User: Which surface of the target, an acylphosphatase from unclassified Chloroflexota, does this 91-residue minibinder cover?

Target: MRKDSSQTTKDFVRVHIFVEGRVQGVGFRYFTLQKANLLGITGWVRNTYRGEVEILAEDTRPKLETLIGNLRQGPGGSFVSNLRIEWLDATEEFDRFSVISSN

Starting binder: NNKIIKEAFVKFGVKDPDKLLKELDEFFKKKNIDPKILEDIIKKYKNSDKETMFKEMAKDFAKKLPEGIPEFMDLLLEESPELQELFQKLQ

Backbone model:
């Protein structure tokens, strides 16, 4: 899925997020995929072997802030204790948002 | 005797059907859900094209597993890039 072509590369940023808490085995990756698709955000989500949910996402800052808001709430059955967030330069390497293999 | 389920997994590009079947069996046991539900829904739509099968199975699953859908989807999405594409296309 391509991003809206009216946006320039200078408007795109990247965010790297680790979601901590009771966040695995509760549908968090599915929840994240749904939210990212609705917003048109590209990137990926995965579980980590340390029990986190890890997200790398690219789009405009306002859309990524909206995604972060959704992640703080999480799906029913989850409990989000913390988000570790790093903002980075976008690479525009993604054409969709995907669930990828656990790491 | 899980032939019908595994054939559906292959149809949807599941990378490791045996692994996914084991994970789903554990999921159904954990949730106290009759695993025959998956087989019955697959049988109902197995002769449909992929998009129709995906849409109609999702509707039927939502009726049978309202609380378990997000966790169920987590298992499927990790094993099948094709299901992720269908989900994105049909959303």
């Amino acid at each position: 899925m391509r991003k809206d072509s009216s946006q320039t590369t200078k408007d795109f940023v990247r965010v790297h997020i680790f979601v901590e808490g009771r966040v695995q085995g509760v549908g968090f990756r599915y929840f994240t995929l749904q939210k990212a698709n609705l917003l048109g955000i590209t990137g990926w989500v995965r579980n980590t072997y340390r029990g986190e949910v890890e997200i790398l996402a690219e789009d405009t800052r306002p859309k990524l802030e909206t995604l972060i808001g959704n992640l703080r709430q999480g799906p029913g059955g989850s409990f989000v204790s913390n988000l570790r967030i790093e903002w980075l330069d976008a690479t525009e390497e993604f054409d969709r948002f995907s669930v990828i293999s656990s790491n | 005797n899980n032939k019908i389920i595994k054939e559906a997994f292959v149809k949807f590009g599941v990378k490791d059907p045996d692994k996914l079947l084991k994970e789903l069996d554990e999921f159904f046991k954990k949730k106290n859900i009759d695993p025959k539900i998956l087989e019955d829904i697959i049988k109902k739509y197995k002769n449909s094209d992929k998009e129709t099968m995906f849409k109609e199975m999702a509707k039927d699953f939502a009726k049978k597993l309202p609380e378990g859908i997000p966790e169920f989807m987590d298992l499927l999405l990790e094993e099948s890039p094709e299901l992720q594409e269908l989900f994105q296309k049909l959303q």

Reply: It covers the target's loop at Gly25 and Gly27, the following helix from Phe28 to Asn37, and the stretch from Arg96 to Ser102. The binder's fifth helix meets the loop and the start of that helix, while its sixth lies farther along, also reaching target Arg96 and Val99. Every structure here, and every gain, loss or lack of change in binding, is a computed estimate rather than a measurement.

User: Binder Pro70 rests against target Gly27 and Tyr30. What is the predicted verdict on p.Pro70Leu: tighter, looser, or the same binding?

Reply: Looser, with no reliable placement of the binder. Leucine is probably too bulky for a position so close to the target's loop.

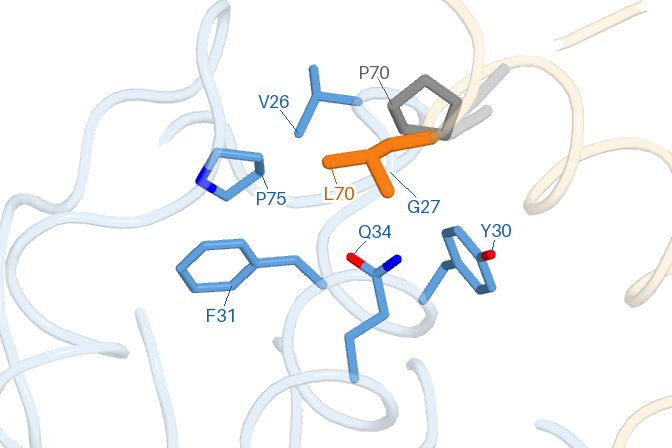
The p.Pro70Leu site near target Gly27 and Tyr30, with the old side chain gray, the new one orange and target residues blue. The close-ups each come from a single predicted structure, whose polar contacts are dashed; only those that persist from model to model count as bonds in the text.

User: Binder Ile69 grazes target Tyr30. In the computational model, does p.Ile69Leu tighten or loosen the complex?

Reply: Neither; modelled binding is about the same, so the starting design stays. Leucine also just brushes the ring. Binder Leu77 loses target Val99 and binder Glu78 loses its hydrogen bond to the target's Ser102 backbone, apparently at little cost.

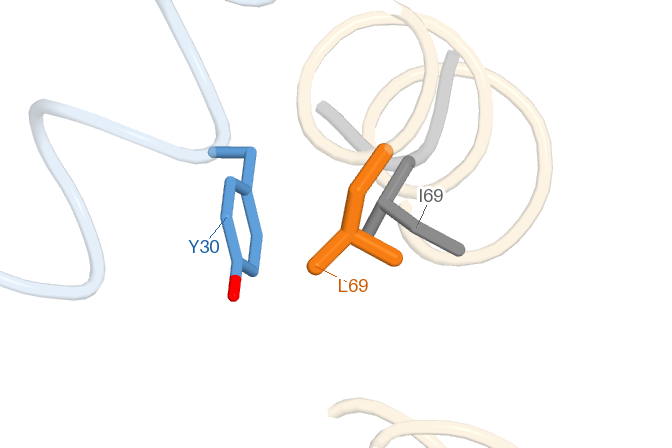
The p.Ile69Leu site beside target Tyr30.

User: Binder Glu71 lies against target Gly25, and binder Phe87 against target Tyr30, Leu33 and Gln34. Assess whether p.Glu71Asp with p.Phe87Ala damages binding.

Reply: It does; predicted binding suffers greatly, and no dependable complex emerges. Removing the ring plausibly uncovers a hydrophobic patch on the target's helix, though the shorter acid may contribute too.

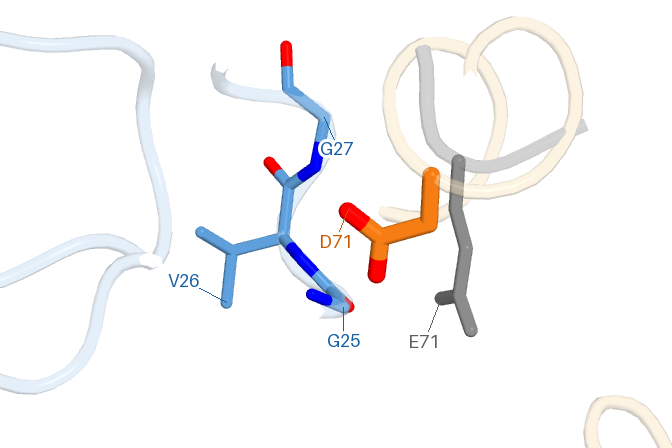
The p.Glu71Asp site with target Gly25, Val26 and Gly27.

User: Characterise the outcome of p.Pro70Gly, which removes the binder's proline ring from against target Gly27 and Tyr30.

Reply: Improved predicted binding, and this variant becomes the running best. Glycine only skims those two residues. Having no side chain may let the fifth helix settle more comfortably against the loop.

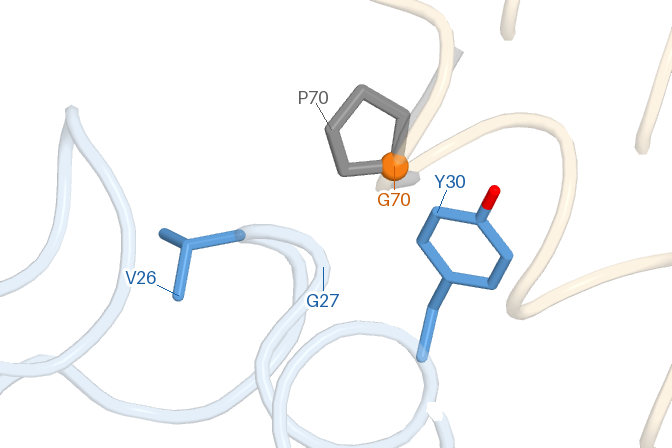
The p.Pro70Gly site with target Val26, Gly27 and Tyr30.

User: Binder Ile69 now has no steady partner, while binder Glu71 still meets target Gly25. Is the variant with p.Ile69Leu and p.Glu71Asp worse at binding than the running best?

Reply: Yes, it is predicted to be worse. Leucine brushes target Tyr30, and aspartate contacts target Val26 and hydrogen-bonds to the backbone there and at Gly27. Since p.Ile69Leu alone is neutral in the starting design, suspicion falls on the aspartate, whose new bonds may not repay the cost of taking its charge out of water.

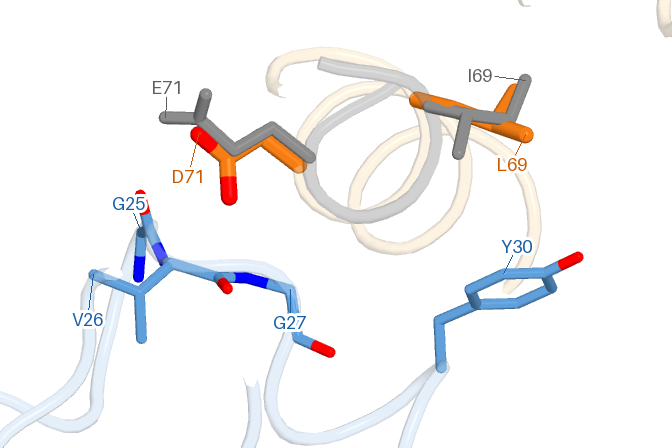
The p.Ile69Leu and p.Glu71Asp sites with target Gly25, Val26, Gly27 and Tyr30.

User: Binder Met73 leans on target Tyr30. Give a verdict on p.Met73Leu: tighter, looser, or the same?

Reply: Looser, by prediction. Leucine still reaches the tyrosine, but binder Leu77 loses touch with target Val99. Flexible, unbranched methionine may fit the ring better than a branched side chain does.

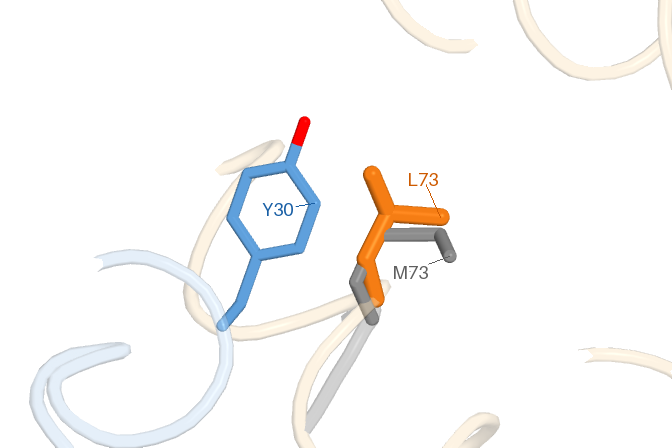
The p.Met73Leu site beside target Tyr30.

User: Binder Asn1, at the tip of the chain, makes no lasting target contact. Does p.Asn1Gly tighten or loosen the modelled complex?

Reply: Neither; it is essentially unchanged. Glycine also stays clear of the target, which likely explains why, and the replacement is not kept.

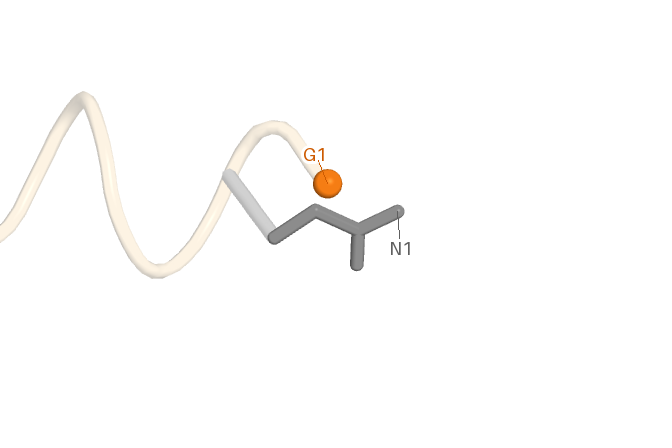
The p.Asn1Gly site, with no target residue near enough to draw.

User: Assess whether p.Glu71Leu, replacing the binder glutamate that lies on target Gly25, damages binding.

Reply: It does; computed binding suffers. Leucine keeps that contact, and binder Gln91 gains a hydrogen bond to target Asn37. However, binder Glu85 loses its salt bridge to target Arg96, and binder Leu77 and Phe87 lose target Val99 and Gln34, respectively. The loop's polar backbone may suit a long, polar neighbour better.

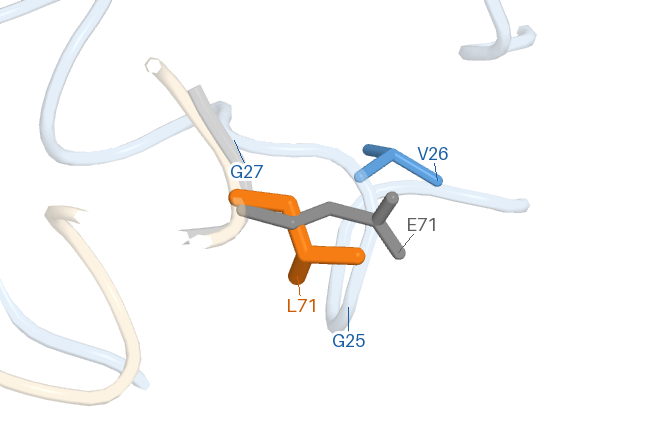
The p.Glu71Leu site with target Gly25, Val26 and Gly27.

User: Binder Asp74 hydrogen-bonds to the target backbone at Gly27, Phe28 and Tyr30, binder Glu78 bonds to target Ser102, and both form salt bridges with target Arg29. Characterise the outcome of p.Asp74Gln with p.Glu78Asn.

Reply: Severely impaired binding is predicted, with no trustworthy pose. The first turn of a helix exposes backbone NH groups that welcome a carboxylate, and the arginine adds positive charge. Neutral amides probably forfeit that match, although the two replacements cannot be judged separately.

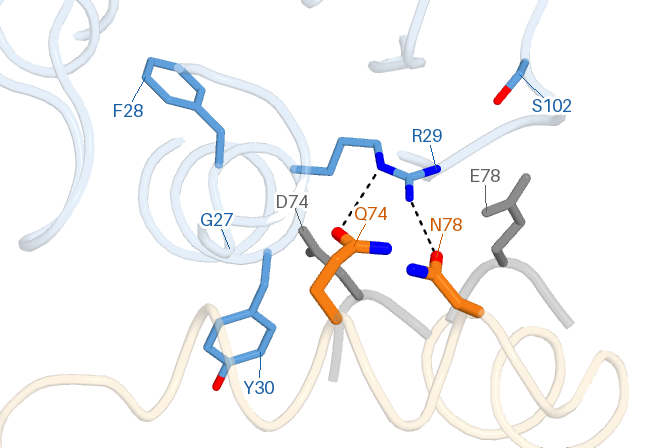
The p.Asp74Gln and p.Glu78Asn sites with target Gly27, Phe28, Arg29, Tyr30 and Ser102.

User: Binder Gln88, in the sixth helix, hydrogen-bonds to the backbone of target Phe97. Is the p.Gln88Ala variant worse than the running best?

Reply: No, it is predicted to bind far better, and it becomes the running best. Alanine only grazes target Asn37, but binder Gln91 now hydrogen-bonds to that residue and nestles against target Gln34 and Leu38. A small, helix-favoring side chain may let the binder's end draw closer.

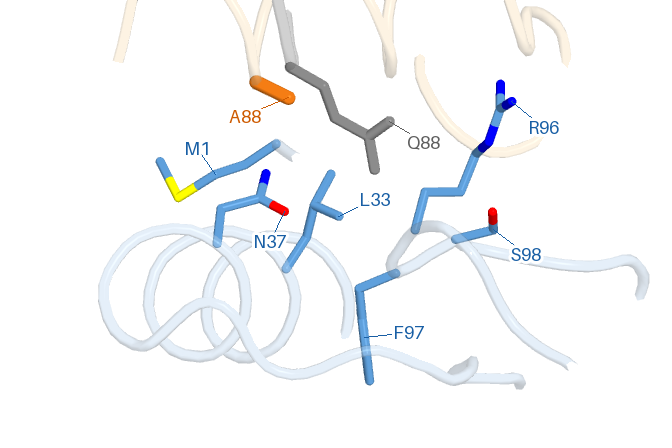
The p.Gln88Ala site with target Leu33, Asn37, Arg96, Phe97 and Ser98.

User: Binder Leu77 sits against target Tyr30 and Leu33. What is the verdict on p.Leu77Pro: tighter, looser, or the same?

Reply: Much looser in the prediction, which finds no convincing arrangement. Proline lacks the backbone NH that a helix needs, so it probably distorts the fifth helix while also removing hydrophobic contact.

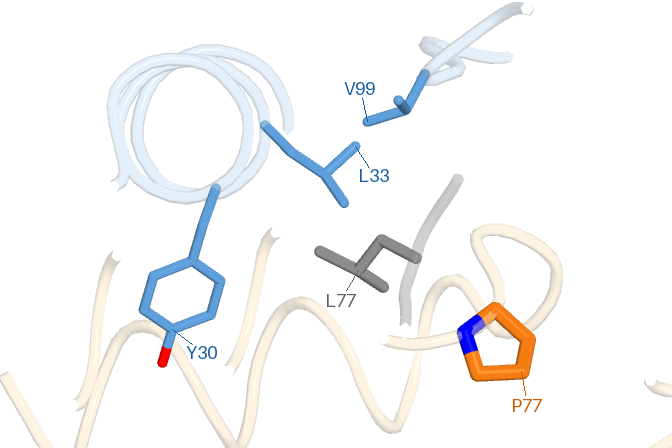
The p.Leu77Pro variant laid onto the earlier design's pose, with target Tyr30, Leu33 and Val99.

User: Binder Gly70 lightly touches target Gly27 and Tyr30. In the model, does p.Gly70Asp tighten or loosen the complex?

Reply: It loosens the modelled complex greatly, leaving the binder's position uncertain. Aspartate likely forces both bulk and charge into a cramped space.

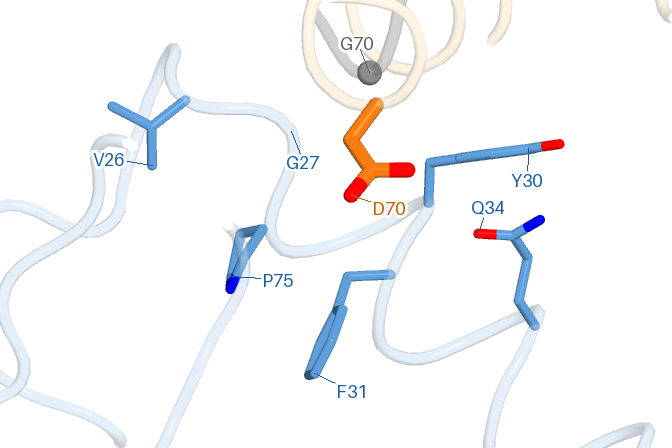
The p.Gly70Asp site with target Val26, Gly27, Tyr30 and Phe31.

User: Assess whether p.Gly70Glu, a longer acid facing the same two target residues, damages binding.

Reply: It does; expected binding suffers badly, again without a credible pose. Extra reach offers no rescue. As uncharged leucine also fares poorly here, size seems to matter as well as charge.

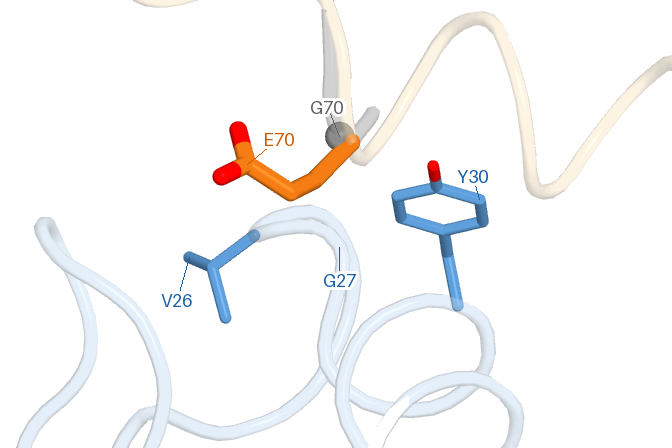
The p.Gly70Glu site with target Val26, Gly27 and Tyr30.

User: Binder Asp74 bonds to the target backbone from Gly27 through Tyr30 and pairs with target Arg29, while binder Leu77 covers target Tyr30 and Leu33. Characterise the outcome of p.Asp74Asn with p.Leu77Trp.

Reply: Greatly impaired predicted binding, with no well-defined complex. Asparagine keeps aspartate's shape but drops its charge, and tryptophan adds considerable bulk. Either could be responsible.

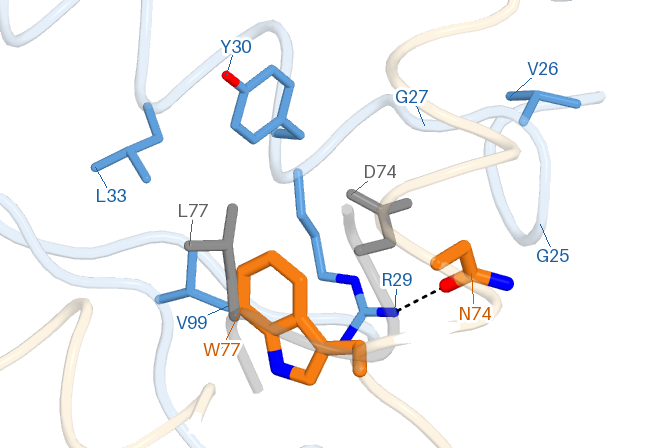
The p.Asp74Asn and p.Leu77Trp sites with target Gly27, Arg29, Tyr30, Leu33 and Val99.

User: Binder Ile69 lacks a steady contact, and binder Glu85 forms a salt bridge with target Arg96. Is the variant with p.Ile69Phe and p.Glu85Lys worse than the running best?

Reply: No, its computed binding is better, and both replacements carry forward. Phenylalanine presses against target Tyr30, lysine scarcely reaches target Arg96, and binder Gln91 stops resting on target Gln34. The new aromatic contact may outweigh the lost salt bridge, but neither replacement is tested alone.

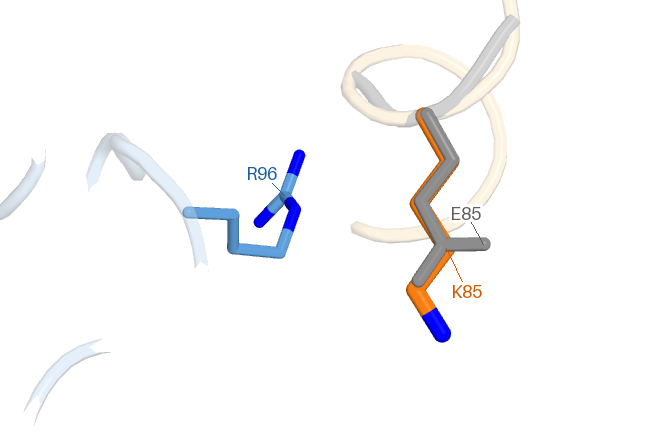
The p.Glu85Lys site beside target Arg96.

User: Binder Leu77 still covers target Tyr30 and Leu33. Give a verdict on p.Leu77Trp alone: tighter, looser, or the same?

Reply: Far looser, as modelled. The binder shifts, and tryptophan lies against target Arg29, Tyr30 and Val99. Binder Glu71 slides from target Gly25 to Val26, while binder Met73 and Asp74 lose their packing against target Tyr30 and Arg29, respectively. The large ring seems to push its neighbours out of place, despite a new bond from binder Gln91 to the target's Phe97 backbone.

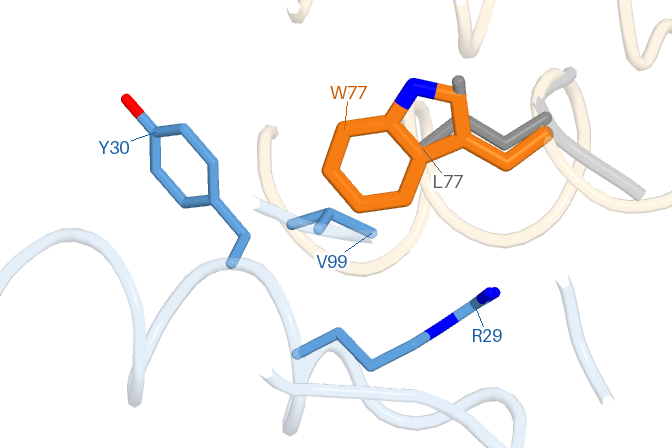
The p.Leu77Trp site, with the old binder laid onto the new pose, near target Arg29, Tyr30 and Val99.

User: Binder Met73 contacts target Tyr30, and binder Gln84 rests on target Val99 and hydrogen-bonds to its backbone. Do p.Met73Ile and p.Gln84Tyr together tighten or loosen the modelled complex?

Reply: They loosen it greatly, and the predicted pose moves. Isoleucine hardly reaches target Tyr30, while the new tyrosine bonds to target Arg29 and lies against target Ile100 and Ser101. Binder Asp74 loses its backbone bond to target Tyr30, binder Leu77 leaves that residue too, and binder Glu71 moves from target Gly25 to Val26. Either branching at 73 or bulk at 84 could cause the slip.

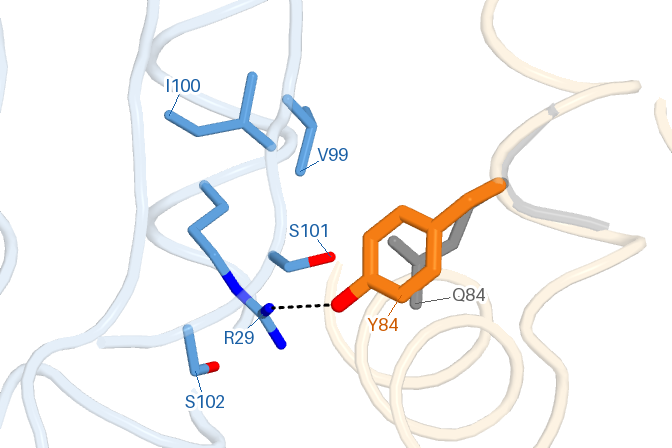
The p.Gln84Tyr site, with the old binder laid onto the new pose, near target Arg29 and Val99 through Ser102.

User: Binder Gln84 holds target Val99, and binder Phe87 spans target Tyr30, Leu33 and Gln34. Characterise the outcome of p.Gln84Leu with p.Phe87Trp.

Reply: Strongly impaired binding is expected, and the binder cannot be placed reliably. Leucine's side chain cannot hydrogen-bond to the target backbone, and tryptophan may overfill the phenylalanine's space. Their shares of the loss are unknown.

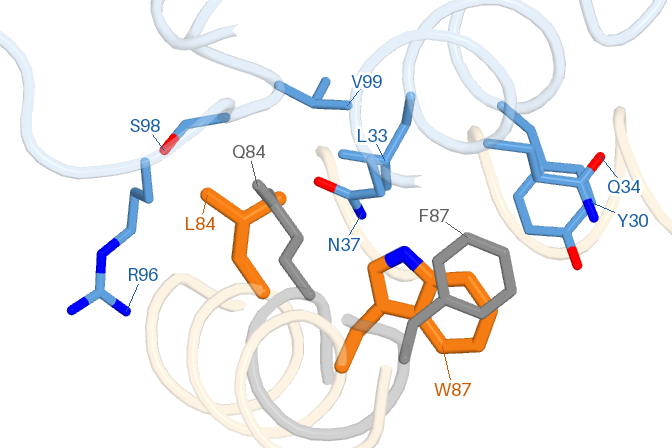
The p.Gln84Leu and p.Phe87Trp sites with target Tyr30, Leu33, Gln34 and Val99.

User: Binder Met73 and Phe87 both touch target Tyr30, the latter also reaching target Leu33 and Gln34. How would you characterise p.Met73Gln with p.Phe87Lys?

Reply: Heavily impaired predicted binding, without a settled pose. Both replacements bring polar groups to a largely hydrophobic patch, where burying them is probably costly.

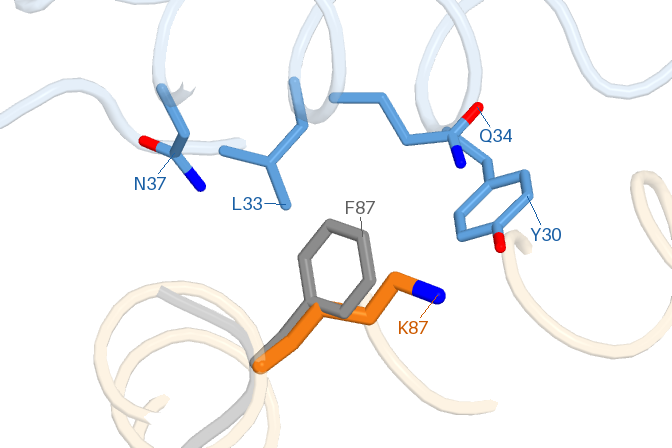
The p.Phe87Lys site, with the variant laid onto the earlier design's pose, near target Tyr30, Leu33, Gln34 and Asn37.

User: Which design is best overall?

Reply: The one carrying p.Ile69Phe, p.Pro70Gly, p.Glu85Lys and p.Gln88Ala. It is predicted to bind far better than the start, and its interface is modelled with confidence.

Final binder: NNKIIKEAFVKFGVKDPDKLLKELDEFFKKKNIDPKILEDIIKKYKNSDKETMFKEMAKDFAKKLPEGFGEFMDLLLEESPELQKLFAKLQ

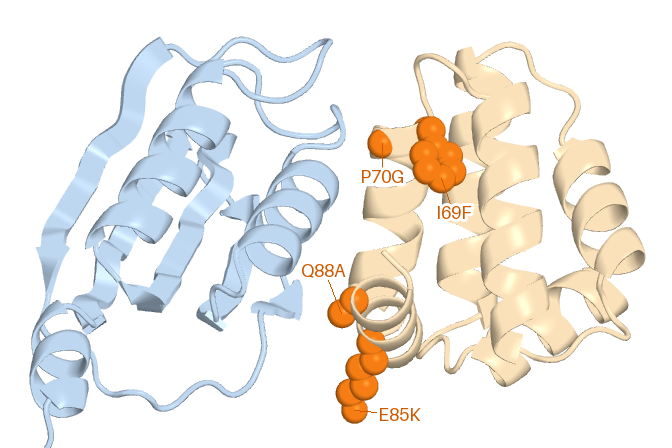
The whole final complex, with the target pale blue, the binder pale orange and side chains that differ from the start as orange spheres.

User: What does this target want from a binder?

Reply: The predictions favor acids near the start of the target's helix: binder Asp74 against the target backbone from Gly27 to Tyr30, binder Glu78 at target Arg29 and Ser102, and binder Glu71 beside target Gly25. They also favor a hydrophobic cluster of binder Phe69, Met73, Leu77 and Phe87 around target Tyr30, with the last two covering target Leu33. At the edges, binder Gln84 hydrogen-bonds to the target's Val99 backbone, and binder Gln91 to target Asn37 and the Gln34 backbone.

Small residues are favored at two binder positions, glycine at 70 and alanine at 88, while the salt bridge to target Arg96 appears dispensable. On the binder, the predictions argue against bulk or acids at 70, leucine at 71 or 73, and proline or tryptophan at 77. Less directly, the paired replacements warn against neutralising the acids at 74 and 78, giving up the glutamine at 84, or making 87 smaller, larger or charged.